# Designing a nanobody against a heme-degrading domain-containing protein

The target is a heme-degrading domain-containing protein from Bacillota.

Target sequence: MDKTKLLEQEQTLQFEAFTHATGLDIALRIIAKVKERAKKTVGIRIVHNDLLILHYLMDGRGESPWLNRKEKTVMDSGHSSLHTFLYAEEVPEFKAWESNPEYAVCGGGFPIIENGEVTGVICVSGLDHLEDHNLIVESIGEVLLQTA

Starting nanobody, numbered sequentially: QVQLQESGGGLVQAGGSLRLSCTTSGFTLSTIIMSWFRQAPGEEREFVGAIFGFSGYTYYADSVKGRFTISRDNAKNTFYLQMNSLKTEDTAVYYCAALGVSVDSSGNILRYLYWGQGTQVTVSS

The predicted pose of the binder on its target:
Amino acid sequence: MDKTKLLEQEQTLQFEAFTHATGLDIALRIIAKVKERAKKTVGIRIVHNDLLILHYLMDGRGESPWLNRKEKTVMDSGHSSLHTFLYAEEVPEFKAWESNPEYAVCGGGFPIIENGEVTGVICVSGLDHLEDHNLIVESIGEVLLQTA
Amino acid sequence: QVQLQESGGGLVQAGGSLRLSCTTSGFTLSTIIMSWFRQAPGEEREFVGAIFGFSGYTYYADSVKGRFTISRDNAKNTFYLQMNSLKTEDTAVYYCAALGVSVDSSGNILRYLYWGQGTQVTVSS
């Protein structure tokens, strides 16, 4: 993943207004993609304005600390958790998080951005971390195209 | 300045194929979601499909899934819509569009779909 292209995702994949229904729509799109593409399943966690609006574990998934760790990573960095992975050698704070069990320096968390302000996070855990990231950003993009 | 230009429209019999092209300038394909929409007379503009510049992921409306394919050529800044097994219901003006953002004079971020001029596709029975 090109570091510059990852920042451009955050600039492009923003909402005018994110509602709880928007979050559900994104989660359902993620689930559909997982069913189509993968032999594994995922957990999904969405927080908006400090409110947990969705926490869903697909069949066979147990509770996992990775969803909460990805949430914290996104909210504390203001960027996707994949961003913290790619920038860890350049940002000492991200590097330190690699050994901190409260954080997840890997893909699978993406900020909810409303008119340039981070207001929450969408987290996915269960596949390879790049696949977890792509499930989120592809599903956001589909929702944005529908409201076009 | 972002510019989009469609080409390749025309008249085709049902069951036939056409390939539309959209040439872009003023931004890179790797950072933008590029999409196709269509509009039949008296109807609202309808989403057809999109390609995500950052991953190459493609996404289609149910009405065209399996018949239409979107691809890109980043070296030419061009997107394509390959339309196969065309039906009379596919008759419309087809527009390419780019999802992007801008900043207004007050510093507010504005989301735009930038639009091309459209190309007519007519499917006869």

All structures and outcomes here are computed rather than measured, with each effect judged by comparing predicted interfaces.

## CDR2 aromatics and a CDR3 arginine

Problem 1. Binder F52 rests against E138, G141 and L145 on a target helix. If I introduce F52Y, does predicted binding go down?

Solution. Yes, it is predicted to drop sharply, so the starting design remains the parent, the best design so far. No reliable bound arrangement emerges. The surface over the target's glycine probably fits a plain ring but cannot accommodate an added hydroxyl.

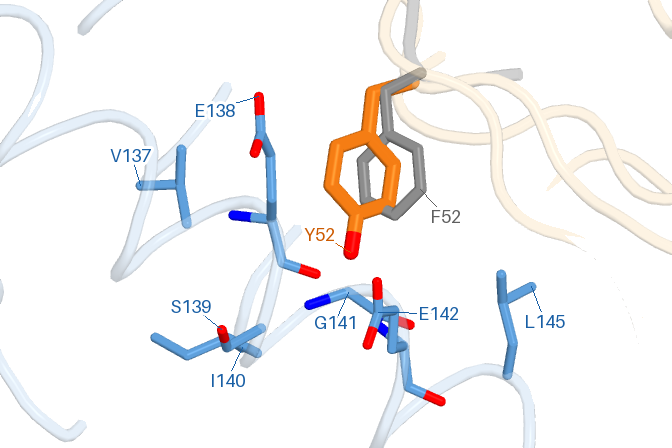
F52Y laid onto the parent's pose, with the old side chain gray, the new one orange, and target residues including E138, G141 and L145 blue. The close-ups each come from a single predicted structure, whose polar contacts are dashed; only those that persist from model to model count as bonds in the text.

Problem 2. Binder R111 touches target Q14 and hydrogen-bonds to its backbone. Can I order R111Y without expecting to lose binding?

Solution. No, predicted binding falls steeply, and the parent stays. The variant's placement is uncertain, but a rigid ring may be unable to approach this target loop as flexible arginine does.

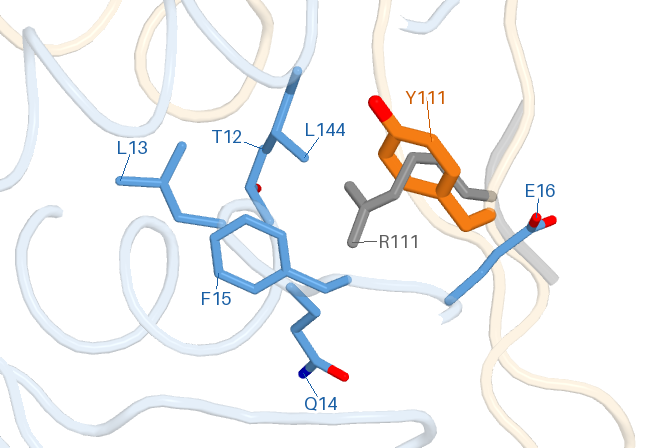
R111Y beside target T12, L13 and Q14.

Problem 3. Binder Y57 hydrogen-bonds to target K33 and E142 and also touches R37 and E138. Briefly: Y57K and binding?

Solution. Severely impaired, in the prediction, so Y57 stays. No dependable complex emerges. Lysine probably gives up the ring's packing while bringing positive charge toward the target's K33 and R37.

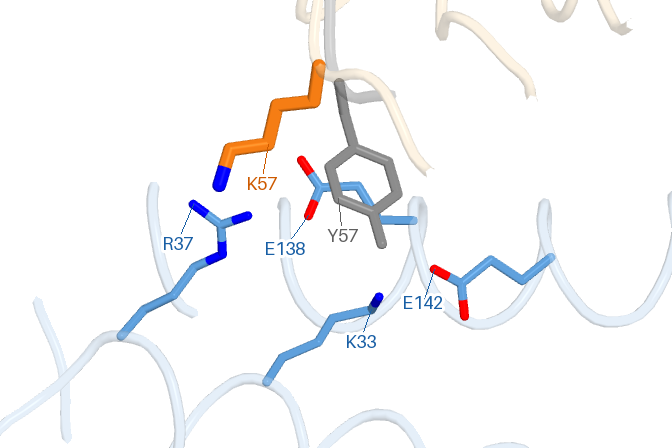
Y57K among target K33, R37, E138 and E142.

## The binder loops against the target's helices

Problem 4. Binder S30, in CDR1, touches target K5, while F54, in CDR2, meets target Q9, L13 and V137. What happens to binding with S30R and F54W?

Solution. It is predicted to go up, and this variant becomes the parent. R30 forms a salt bridge with target E8, and W54 adds target M1 and K5 to the old ring's partners. Binder I32 also takes over from T31 against target E8. The charge pair and broader ring could both help, but this round cannot separate them.

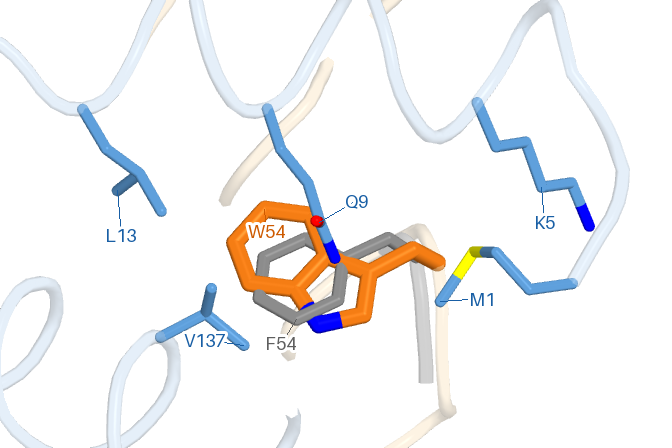
F54W with target M1, K5, Q9, L13 and V137.

Problem 5. Binder I33, in CDR1, leans on target L145. How does the I33P variant bind compared with the parent?

Solution. It is predicted to bind far more weakly and is set aside. P33 touches target T12 and L145, but the nanobody shifts, and its I32 leaves target E8 and T12. Proline restricts the backbone and lacks an amide hydrogen, so it may distort the loop.

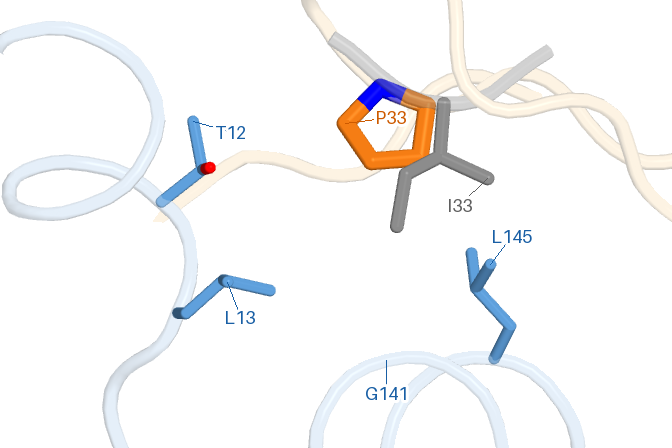
I33P near target T12 and L145.

Problem 6. In CDR2, binder A50 touches target L145, and F52 covers target E138, G141 and L145. Does A50E with F52H leave binding intact?

Solution. No, predicted binding is badly impaired, and neither mutation is kept. The variant cannot be placed reliably. Both mutations put polar groups beside a greasy leucine, so either could be responsible.

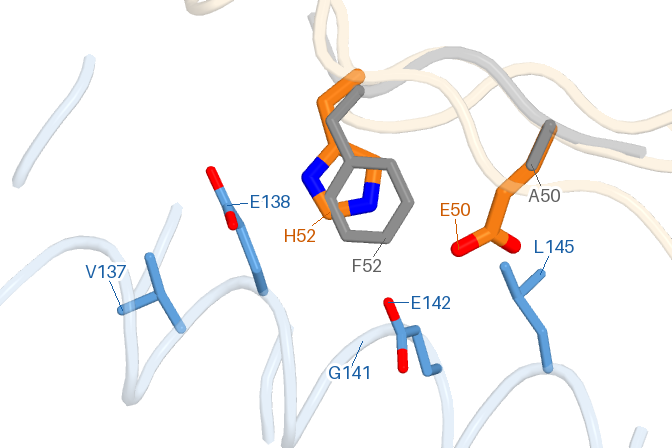
F52H and A50E laid onto the parent's pose, near target E138, G141 and L145.

Problem 7. Binder Y59, in CDR2, hydrogen-bonds to target R29 and lies against target E142. If I introduce Y59H, does predicted binding go down?

Solution. No, it is predicted to hold about steady, and the parent keeps Y59. Histidine hydrogen-bonds to target E142 instead of R29, so one polar contact may compensate for the other.

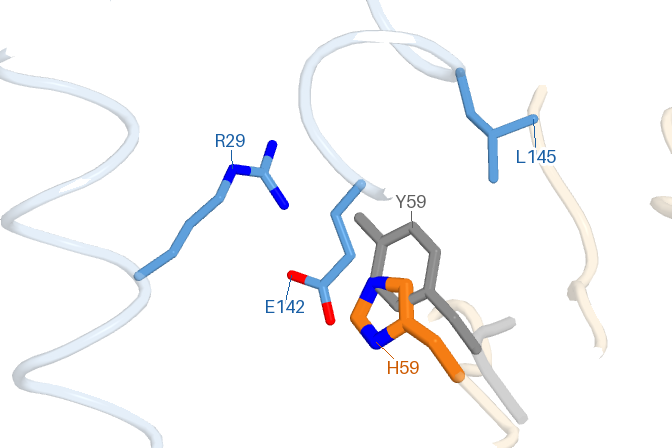
Y59H with target R29, E142 and L145.

Problem 8. Binder F52 sits over target E138, G141 and L145, while L99 and R111 in CDR3 touch target T12. Can I order F52N, L99Y and R111L together without expecting to lose binding?

Solution. No, a large drop is predicted, and the parent stays. No trustworthy pose emerges. Losing the phenyl ring is a plausible cause, although the CDR3 mutations may contribute.

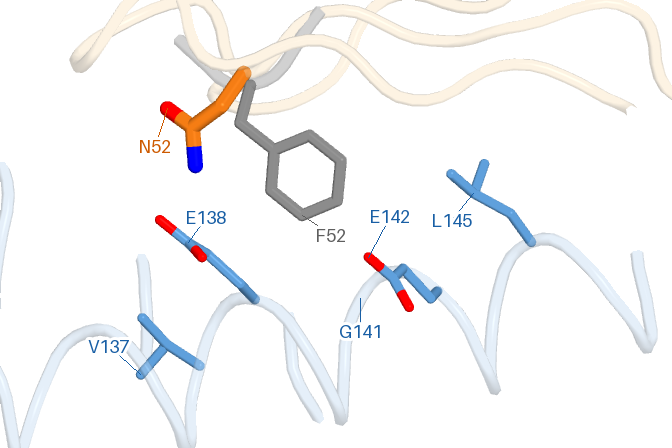
F52N laid onto the parent's pose, facing target E138, G141 and L145.

Problem 9. Binder F52 still contacts target E138, G141 and L145. Briefly: F52L alone and binding?

Solution. Predicted binding is greatly impaired, so F52 stays. Again the complex is uncertain. Being hydrophobic is apparently not enough: branched leucine probably cannot lie over the target's glycine as a flat ring does.

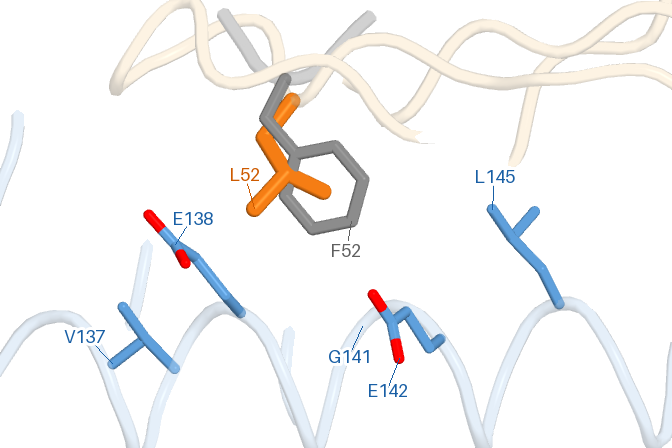
F52L beside target E138, G141 and L145.

## CDR1, CDR3 and the target's N-terminal region

Problem 10. Binder R30 rests on target E8 and forms a salt bridge with it. What happens to binding in the R30K variant?

Solution. It is expected to stay put, and the parent retains R30. Lysine preserves the salt bridge, which suggests that arginine's particular shape adds little here.

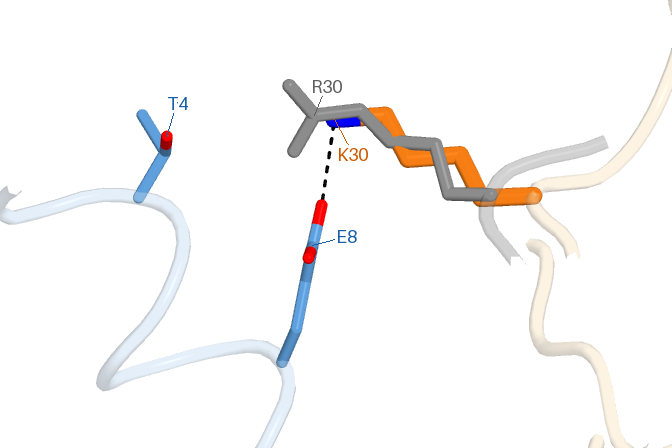
R30K near target T4 and E8.

Problem 11. In CDR3, binder V101 grazes target Q11 and T12, R111 touches target T12, and L113 has no lasting partner. How does a variant with V101T, R111S and L113F bind compared with the parent?

Solution. It is predicted to bind far more tightly and becomes the parent. T101 settles against target Q11, S111 hydrogen-bonds to the backbone of target Q14, and F113 covers target L144, L145 and A148. Burying that hydrophobic patch is an appealing explanation, but no mutation is tested alone. Meanwhile, binder R30 loses its bridge to target E8 and sits near target K5.

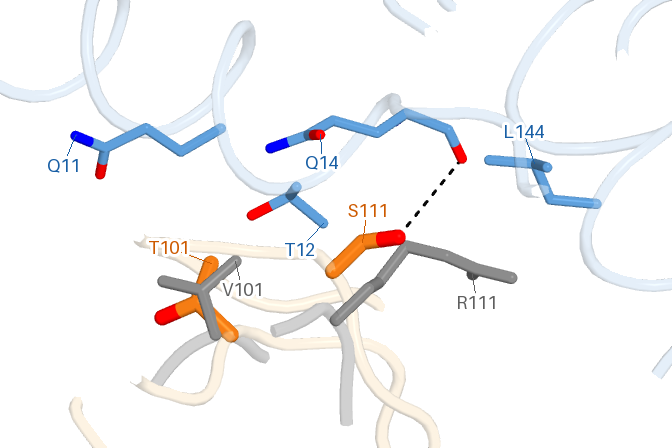
R111S and V101T with target Q11, T12, Q14 and L144.

Problem 12. Binder R30 now lies against target K5, which is also positively charged. Does R30D leave binding intact?

Solution. Yes, and predicted binding improves, so D30 is carried forward. It forms a salt bridge with target K5, probably turning repulsion into attraction. Binder S111 also moves its hydrogen bond from the backbone of target Q14 to that of T12. The charge that suits a position can depend on mutations elsewhere.

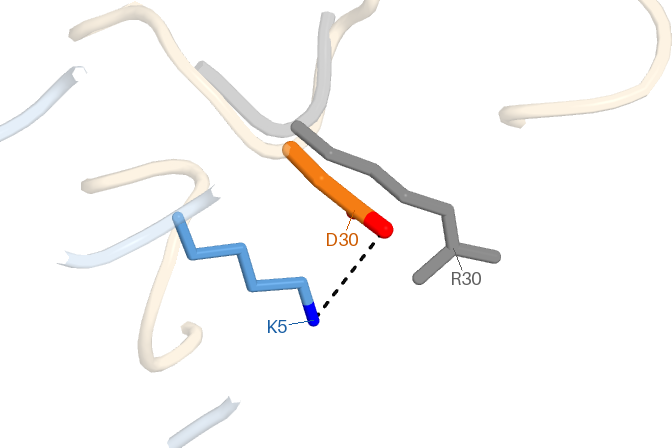
R30D beside target K5.

Problem 13. Binder L110, in CDR3, touches N115 in a target loop. If I introduce L110V, does predicted binding go down?

Solution. No, it is predicted to hold roughly steady, and the parent is unchanged. Valine loses target N115 and only brushes Q11 and Q14, so the leucine's contact seems to contribute little.

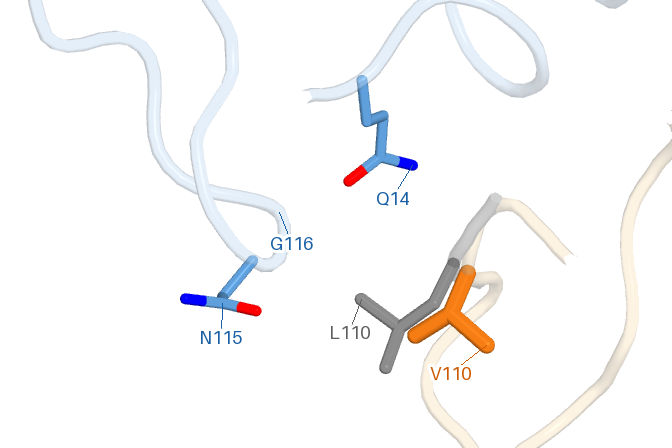
L110V near target Q14, N115 and G116.

Problem 14. Binder L110 meets target N115, while S111 touches target Q14 and hydrogen-bonds to the backbone of target T12. Can I order L110V with S111F without expecting to lose binding?

Solution. No, predicted binding drops, and the parent stays. V110 finds no consistent partner, F111 only skims the target, and binder I109 loses its contact with target Q11 and its backbone hydrogen bond to target Q14. Since L110V alone is about neutral, S111F is the likely cause: the ring lacks a hydroxyl and may push the loop away.

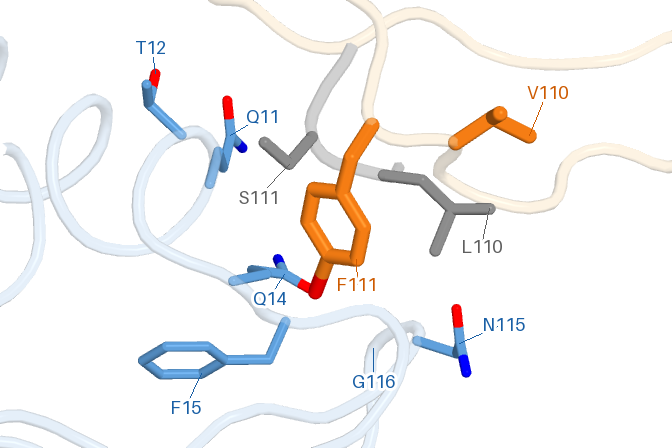
S111F and L110V with target Q11, T12, Q14 and N115.

Problem 15. Binder D30 pairs with target K5, W54 spans target M1, K5, Q9, T12 and L13, and D104 in CDR3 has no regular contact. Briefly: D30S, W54F and D104N together, and binding?

Solution. Predicted binding is impaired, and the parent stands. S30 touches target K5 without a salt bridge, F54 retains only target Q9, and N104 remains unengaged. The losses at binder positions 30 and 54 probably explain the decline, in unknown shares.

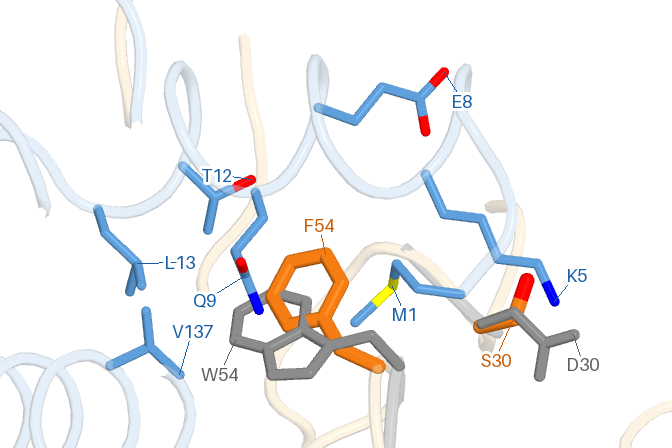
W54F and D30S near target M1, K5, Q9 and L13.

## The whole interface

The best design comes from round 12. It carries S30D, F54W, V101T, R111S and L113F relative to the start and is predicted to bind far better, with a confidently modelled interface.

Final sequence: QVQLQESGGGLVQAGGSLRLSCTTSGFTLDTIIMSWFRQAPGEEREFVGAIFGWSGYTYYADSVKGRFTISRDNAKNTFYLQMNSLKTEDTAVYYCAALGTSVDSSGNILSYFYWGQGTQVTVSS

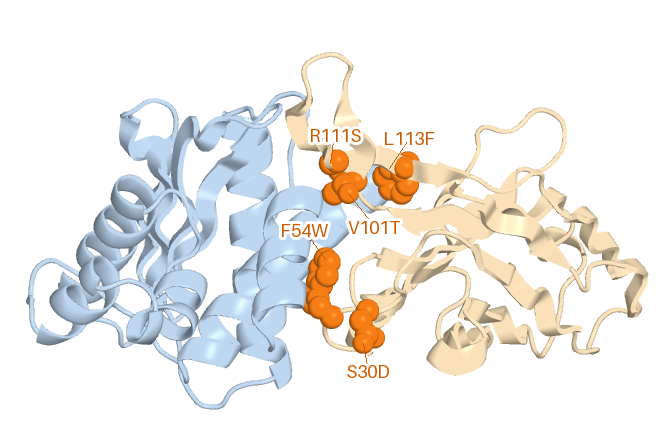
The final complex, with the target pale blue, the binder pale orange, and side chains that differ from the start as orange spheres.

Along the target's C-terminal helix, the predictions favor phenylalanine at binder position 52, over target G141, and tyrosine at 57, linking target K33 and E142. Binder I33 supports this patch, while position 59 accepts tyrosine or histidine. They also favor designs with a broad ring at 54, facing the target's N-terminus, and phenylalanine at 113, over target L144 and L145, although neither is tested alone. In the final arrangement, they prefer a negative charge at binder position 30 opposite target K5, and a small hydrogen-bonding side chain at 111 against the target's backbone.

On the binder, the predictions argue against replacing F52, even conservatively, and against proline at 33, lysine at 57 and aromatic rings at 111.